Scientist: Which surface of the target, a bacterial acyl carrier protein, does this nanobody cover?

The target sequence: MPVTQQYIDEIREIVAEALEIEPEEMTETSSFVDDHDGDSLRAIEILARLEKRYGVEIPQSELPKMGNLRAVYDVVAERANWDS

The starting nanobody: QVQLVESGGGLVQAGGSLRLSCAASGSGASDYNMGWYRQAPGKQRDFLAVISSGGRTLYADSVKGRFTISRDNAKNTAYLQMNSLKVEDTAVYYCAAIGPSWAPPYYWGQGTQVTVSS

Predicted starting complex, target first:
């Protein structure tokens, strides 16, 4: 499994747990708000878990960019300097 | 616009309890979700707990089982009951007003110091 896909799968598990869904319900582009009943409480939990898991700081101002799995990966990858 | 004022901080011995209050004022204050965060010296501000306007709660793993968030909508006040306090709970505690959507907190209080001594 490619390293990028391993990170995406890890983030999928974290996000799915916070949204209280099965990981298989989420695609890379499905919307947390529109498709998975995401709200501010879920968003706060997701940020906290990602920061702890990957040792990064993600400003809460990034939340509007982080509406699906692929977008979350992109933000985390940038802050953690993955693939640089 | 909403204004938040924390109170109830102070010095407490390890194993003890403390109750924080966050009084919200301003138009629409009762419609916000209310959260508690803390920041220890040299650390980032950490999420602790949030309660929605409808009463749904979410806790950080580090405080689950020890802290309880509640609210009194008639008084526009949120509370954080902190039990079994540890020295590592020492921090400035902040109240936040959070909208319902996928967005950062809109308003912050000024903070109240909690110091847990051994």
């Amino acid at each position: 499994m490619p390293v990028t896909q391993q990170y995406i799968d890890e983030i999928r598990e974290i996000v799915a747990e916070a949204l209280e869904i099965e990981p298989e319900e989420m695609t890379e582009t499905s919307s947390f708000v529109d498709d998975h009943d995401g709200d501010s409480l879920r968003a706060i939990e997701i940020l906290a878990r990602l920061e702890k898991r990957y040792g990064v700081e993600i400003p809460q101002s990034e939340l509007p960019k982080m509406g699906n799995l692929r977008a979350v990966y992109d933000v985390v990858a940038e802050r953690a300097n993955w693939d640089s | 616009q909403v204004q938040l004022v924390e109170s109830g901080g102070g010095l407490v011995q390890a194993g003890g309890s403390l109750r924080l209050s966050c009084a919200a004022s301003g138009s629409g204050a009762s419609d916000y979700n209310m959260g508690w965060y803390r920041q220890a010296p040299g650390k980032q501000r950490d999420f602790l707990a949030v309660i929605s306007s409808g009463g749904r709660t979410l806790y950080a793993d580090s405080v689950k089982g020890r802290f309880t968030i509640s609210r009194d909508n008639a008084k526009n006040t949120a509370y954080l009951q902190m039990n079994s306090l540890k020295v590592e709970d020492t921090a400035v505690y902040y109240c936040a007003a959070i909208g319902p959507s996928w967005a950062p907190p809109y308003y912050w209080g000024q903070g109240t110091q909690v110091t847990v001594s051994s």

Colleague: A mostly helical patch, including target S40, L41, I44 and E45, and extending to F32, V33, Q60 and L63. The binder's W102, in CDR3, lies against target F32, V33, G38, D39, R42, A43, I46 and L63, and hydrogen-bonds to the backbone of L63 and M66. Numbering is sequential along each chain. All structures and outcomes here are computed, not measured.

Scientist: Each step makes swaps in the best binder so far, the reference. Imagine it with L58Y/W102K. How would affinity compare?

Colleague: Lower, by prediction, with no reliable pose. L58, in CDR2, rests on target L41 and E45. Lysine probably suits the largely nonpolar surroundings of W102 poorly, but either swap could be responsible.

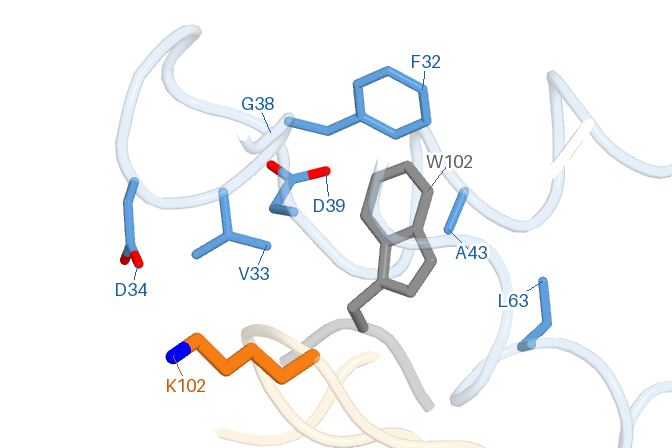
W102K beside target F32, V33, A43 and L63, with the old side chain gray, the new one orange and target residues blue, as in all close-ups. In every panel, a dashed line is a polar contact in that particular model; the description keeps to bonds found in a majority of the models.

Scientist: True or false: L58V/P100V would outperform the reference.

Colleague: False, they are predicted to tie. Valine at 58 keeps target E45 but loses L41. Position 100, in CDR3, bonds backbone to backbone with target S40, which valine manages as proline does.

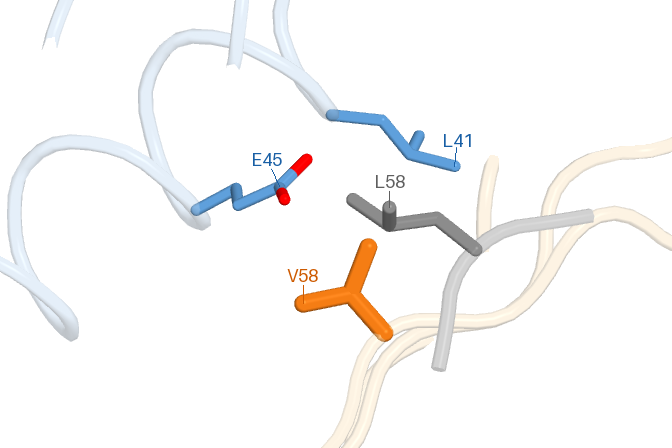
L58V with target L41 and E45.

Scientist: Is V50D/S101H worse at binding?

Colleague: Yes, far worse in the prediction, and its placement is uncertain. V50, in CDR2, sits against target L41, while S101, in CDR3, only grazes S40. Pressing a charge against leucine is the likelier problem.

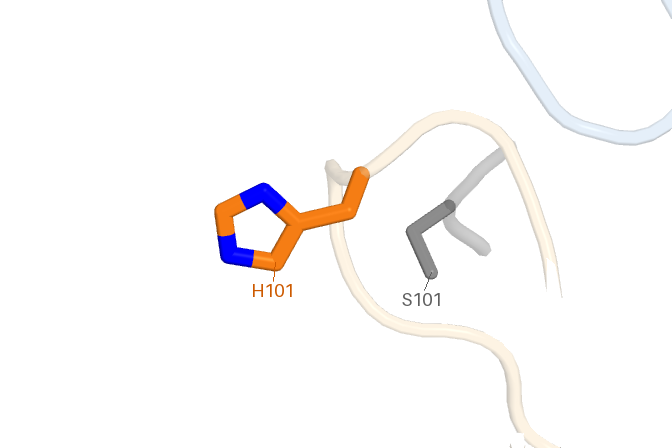
S101H, with no target residue near enough to draw.

Scientist: How does S101N look?

Colleague: Unremarkable, with predicted binding about unchanged. Asparagine, like serine, only brushes target S40, so this side chain seems to contribute little.

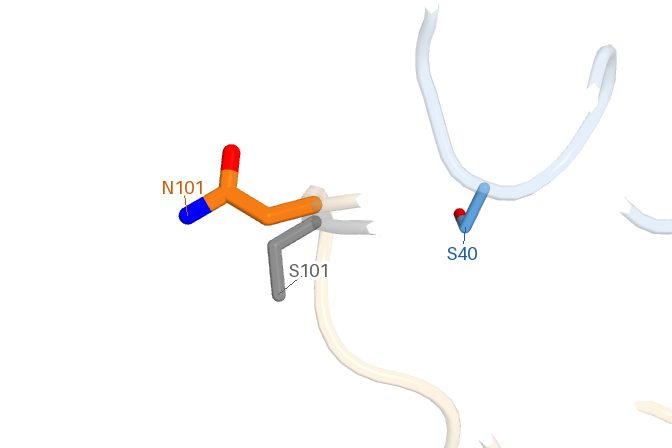
S101N with target S40.

Scientist: Suppose we make N33A/W102F. Where does affinity land?

Colleague: About level, as modelled. In CDR1, alanine gives up a hydrogen bond to target S40 and most contact with L41. Phenylalanine retains the nonpolar neighbours but loses target D39, R42 and both backbone bonds, and binder P105 leaves target Q60. The contacts don't explain why this costs so little.

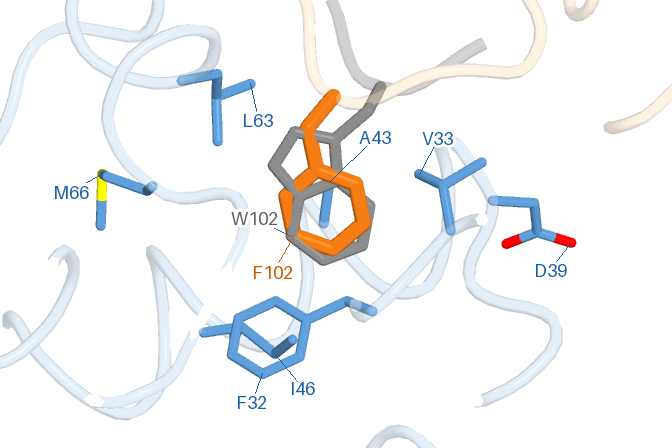
W102F among target F32, V33, A43, I46, L63 and M66.

Scientist: True or false: G99D/P100V/S101H beats the reference.

Colleague: False, a tie is expected. These CDR3 swaps preserve the backbone bonds from 99 and 100 to target S40, and histidine merely skims target D39 and S40. Its acceptance here adds to the suspicion on V50D.

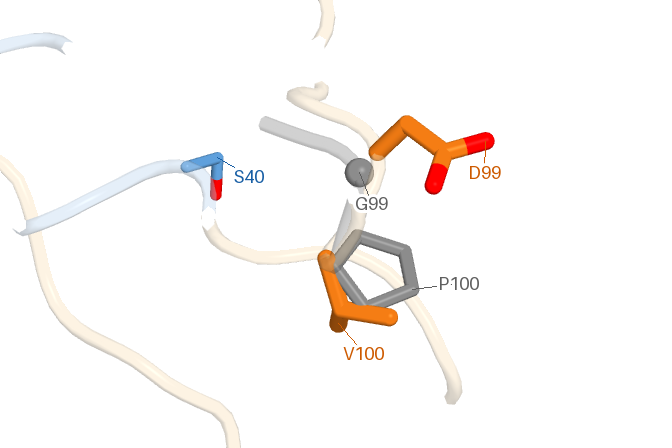
P100V and G99D with target S40.

Scientist: Does G99F/W102F bind worse?

Colleague: Yes, it is predicted to, and no dependable pose emerges. W102F was tolerated alongside N33A, so I suspect the bulky ring at 99, where the backbone meets target S40, though neither swap is isolated.

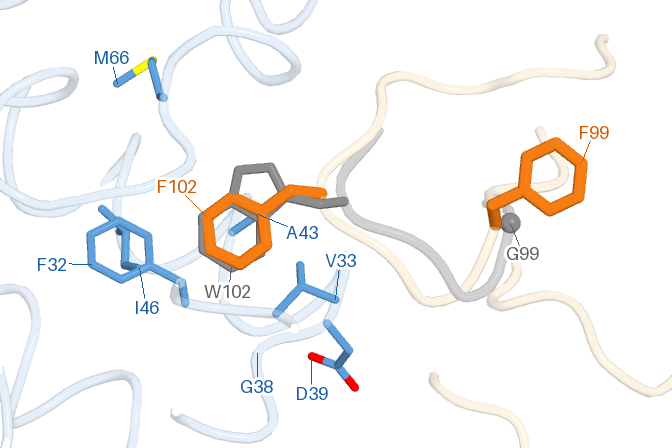
W102F and G99F with target F32, V33, A43 and I46.

Scientist: What is the outlook for V50L?

Colleague: Little change in computed binding. Leucine covers target L41 as valine does, although binder N33 stops packing there. A somewhat larger nonpolar group apparently fits without adding anything.

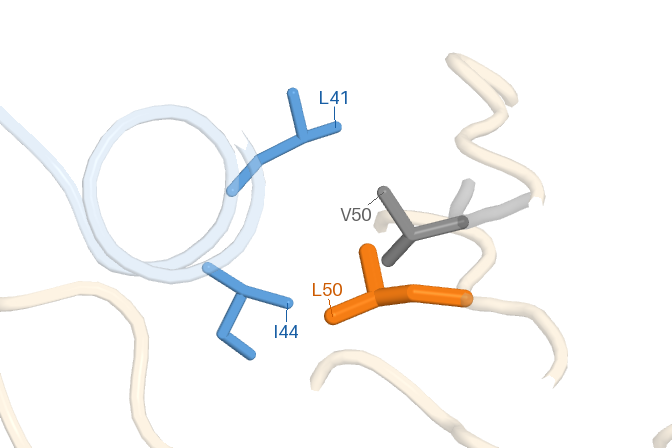
V50L with target L41 and I44.

Scientist: Picture V50S/R56F/G99D. How would its affinity compare?

Colleague: Much lower, the prediction says, without a trustworthy pose. The swaps remove both the nonpolar group facing target L41 and the CDR2 arginine that forms a salt bridge with target D39. Either loss could matter, whereas G99D has been tolerated before.

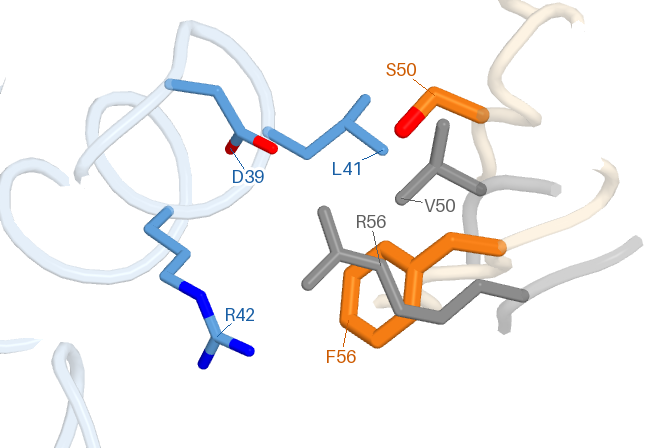
R56F and V50S with target D39, L41 and R42.

Scientist: True or false: N33Q/L58G/P100E would do better than the reference.

Colleague: False, it is expected to fall far behind, and its position on the target is unresolved. Glycine removes the side chain covering target L41 and E45, and glutamate brings negative charge toward an acidic protein. Both are plausible causes, but the three swaps can't be separated.

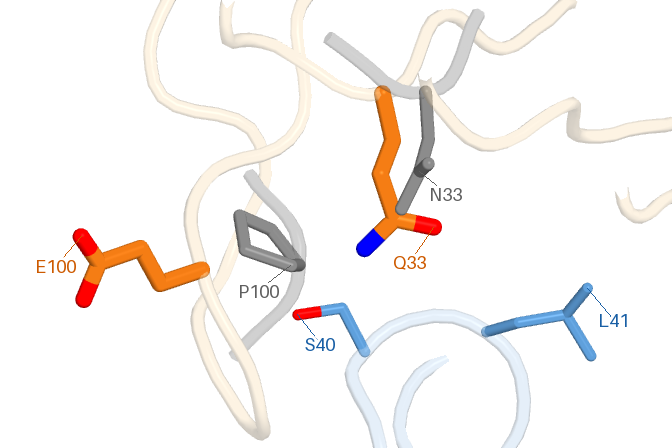
N33Q and P100E with target S40 and L41.

Scientist: Is L58K/G99N/P104S a worse binder?

Colleague: Yes, predicted to be much worse, with no convincing pose. Lysine might seem suited to target E45, but position 58 also faces the nonpolar L41. Meanwhile 99 gains a side chain, and CDR3 loses the rigid proline resting on target Q60. Any of these could contribute.

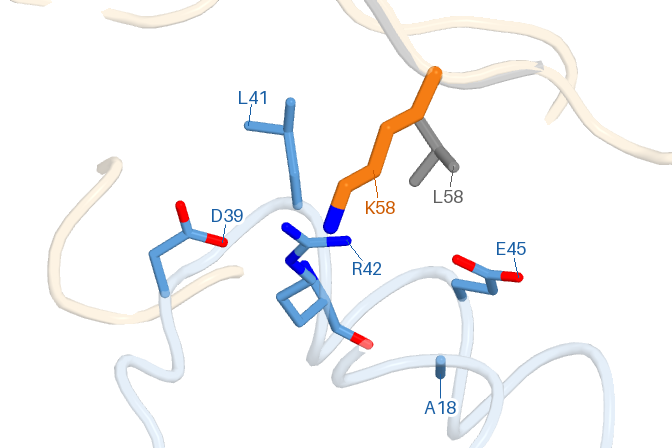
L58K, laid onto the earlier design's pose, near target L41, R42 and E45.

Scientist: How does N33Q/P100V/A103Y look?

Colleague: Very promising: predicted binding improves greatly, and this becomes the reference. In CDR3, A103 hardly reached target L63, whereas tyrosine spreads over Q60, S61, L63 and P64. Binder Q33 and V100 keep their bonds to target S40.

The loop's contacts also shift. Binder P104 and P105 leave target Q60, Y106 hydrogen-bonds to it, P104 meets target S40, and W102 loses its bond to target M66. The added aromatic surface is the likeliest source of the gain, though it isn't isolated.

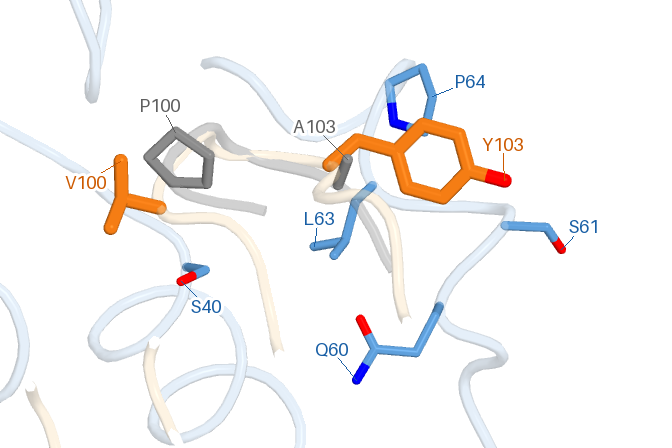
A103Y and P100V with target S40, Q60, S61, L63 and P64.

Scientist: Imagine that new reference with W102F/Y106F. What happens to affinity?

Colleague: It drops steeply in the prediction. Each CDR3 swap removes a hydrogen-bonding group: 102 loses target L63, backbone bond included, and 106 merely leans on target Q60. Binder Y103 also loses target S61. New contacts, binder Q44 with target E57 and binder I98 with target I44, apparently don't compensate. The earlier tolerance of W102F may depend on context, or Y106F may carry the cost.

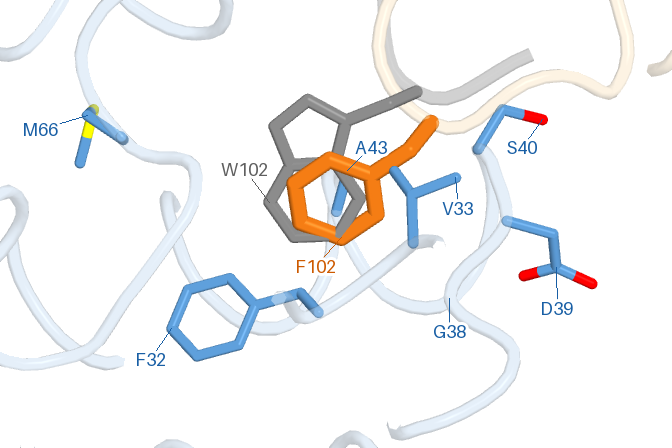
W102F with target F32, V33, D39, A43 and M66.

Scientist: True or false: R56N would come out ahead.

Colleague: False, it is predicted to underperform. In this reference, the arginine lies along target E20, L41 and R42 and forms a salt bridge with E20. Asparagine scarcely reaches L41. The arginine's length and charge seem worth more than any repulsion from target R42.

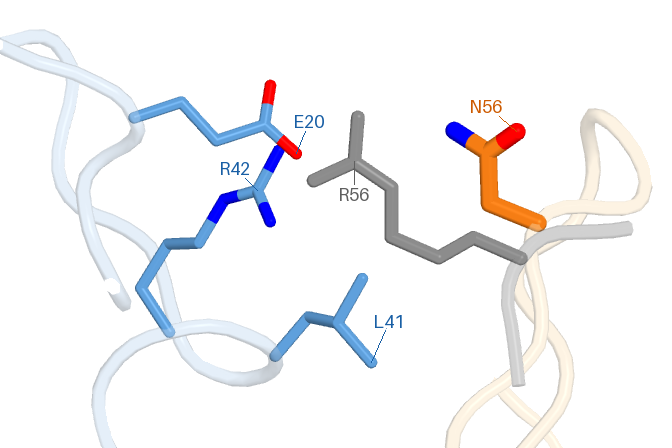
R56N with target E20, L41 and R42.

Scientist: Is G99A worse?

Colleague: Yes, far worse as computed, and the pose becomes uncertain. Glycine bonds to target S40 through its backbone, and this loop may need a shape that glycine adopts easily. Aspartate was tolerated in the earlier loop, however, so the requirement isn't universal, and the contacts don't settle it.

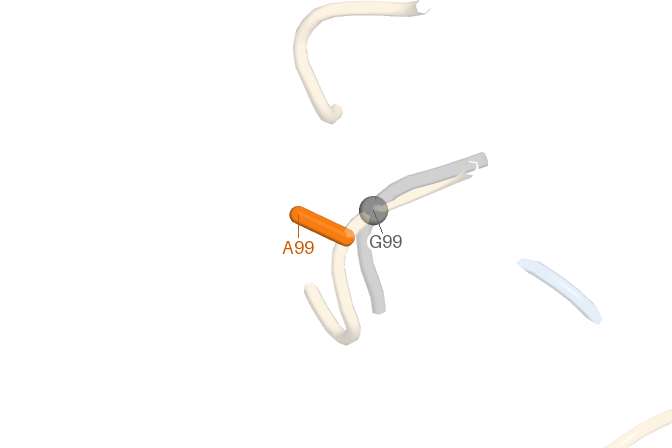
G99A, with no target residue within drawing range.

Scientist: How does L58Y/S101D look for binding?

Colleague: Poor, with a large predicted decline. Position 58 shifts from target I44 and E45 to E45 and A48. D101 gains a backbone bond to target S40, but binder V100 loses its own, and binder Y103 loses target S61 and L63. Binder Q33 picks up target L41 and binder Y37 picks up target Q60, suggesting a shifted fit. The larger ring or the acid near target D39 could be behind it.

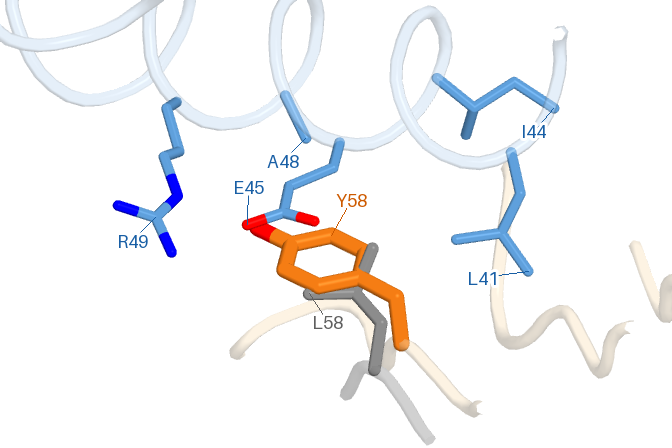
L58Y with target L41, I44, E45, A48 and R49.

Scientist: Suppose the only difference is L58I. How does affinity compare?

Colleague: Higher, by prediction, so it becomes the reference. Isoleucine contacts target L41 and E45 in place of I44 and E45, while binder V50 takes up target I44. Branching nearer the backbone may let the two side chains cover this patch more snugly.

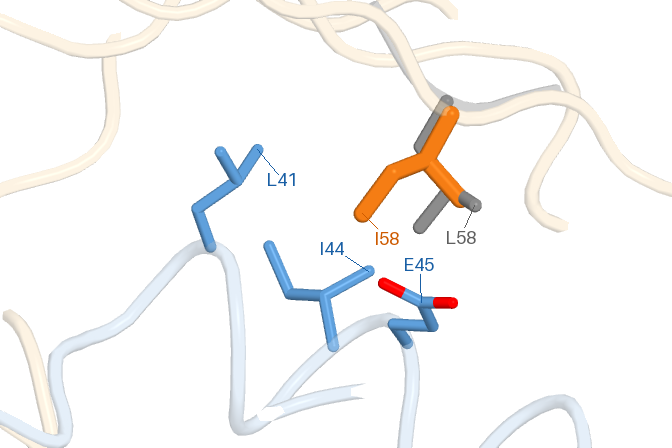
L58I with target L41, I44 and E45.

Scientist: True or false: I58V/V100L would outperform that reference.

Colleague: True, it is predicted to bind better, and both swaps are kept. Valine still touches target L41 and E45, and leucine retains the backbone bond to target S40. The contacts don't explain the gain or assign it to either swap.

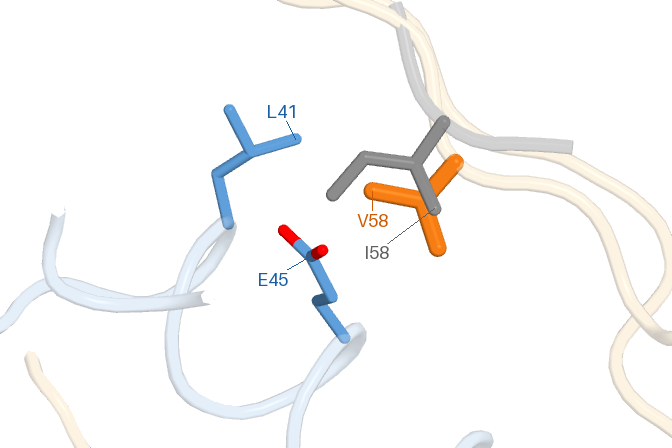
I58V with target L41 and E45.

Scientist: Which design is best overall?

Colleague: That one, carrying N33Q/L58V/P100L/A103Y relative to the start. Its predicted binding is far better, and its modelled interface is confident.

Its sequence: QVQLVESGGGLVQAGGSLRLSCAASGSGASDYQMGWYRQAPGKQRDFLAVISSGGRTVYADSVKGRFTISRDNAKNTAYLQMNSLKVEDTAVYYCAAIGLSWYPPYYWGQGTQVTVSS

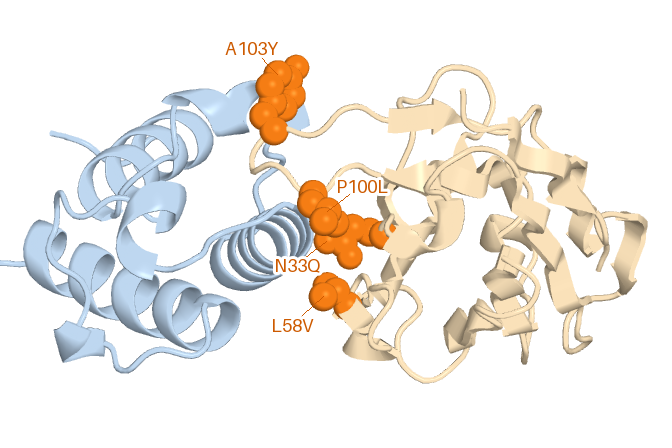
The final complex, with the target pale blue, the binder pale orange and side chains that differ from the start as orange spheres.

Scientist: So what does this target want from a binder?

Colleague: The predictions favor a CDR3 that holds target S40 through the backbone of 99 to 101, with glycine at 99 and leucine at 100, helped by binder Q33. They favor aromatics next: W102 against target F32, V33, A43, I46 and L63, Y103 over target S61, L63 and P64, and Y106 hydrogen-bonding to target Q60.

Target L41 and I44 suit nonpolar partners, here binder F47 and compact aliphatic side chains at 50 and 58. Position 56 favors a long, positive arginine, which in the final model pairs with target E20 and E45. In the framework, binder D61 pairs with target K52, and binder Q44 bonds to target E57.

The predictions argue most directly against alanine at 99 and asparagine at 56. On the weaker evidence of combined swaps, they also disfavor polar residues at 50, tyrosine, lysine or glycine at 58, lysine at 102, and removing the hydrogen-bonding groups of 102 and 106 together.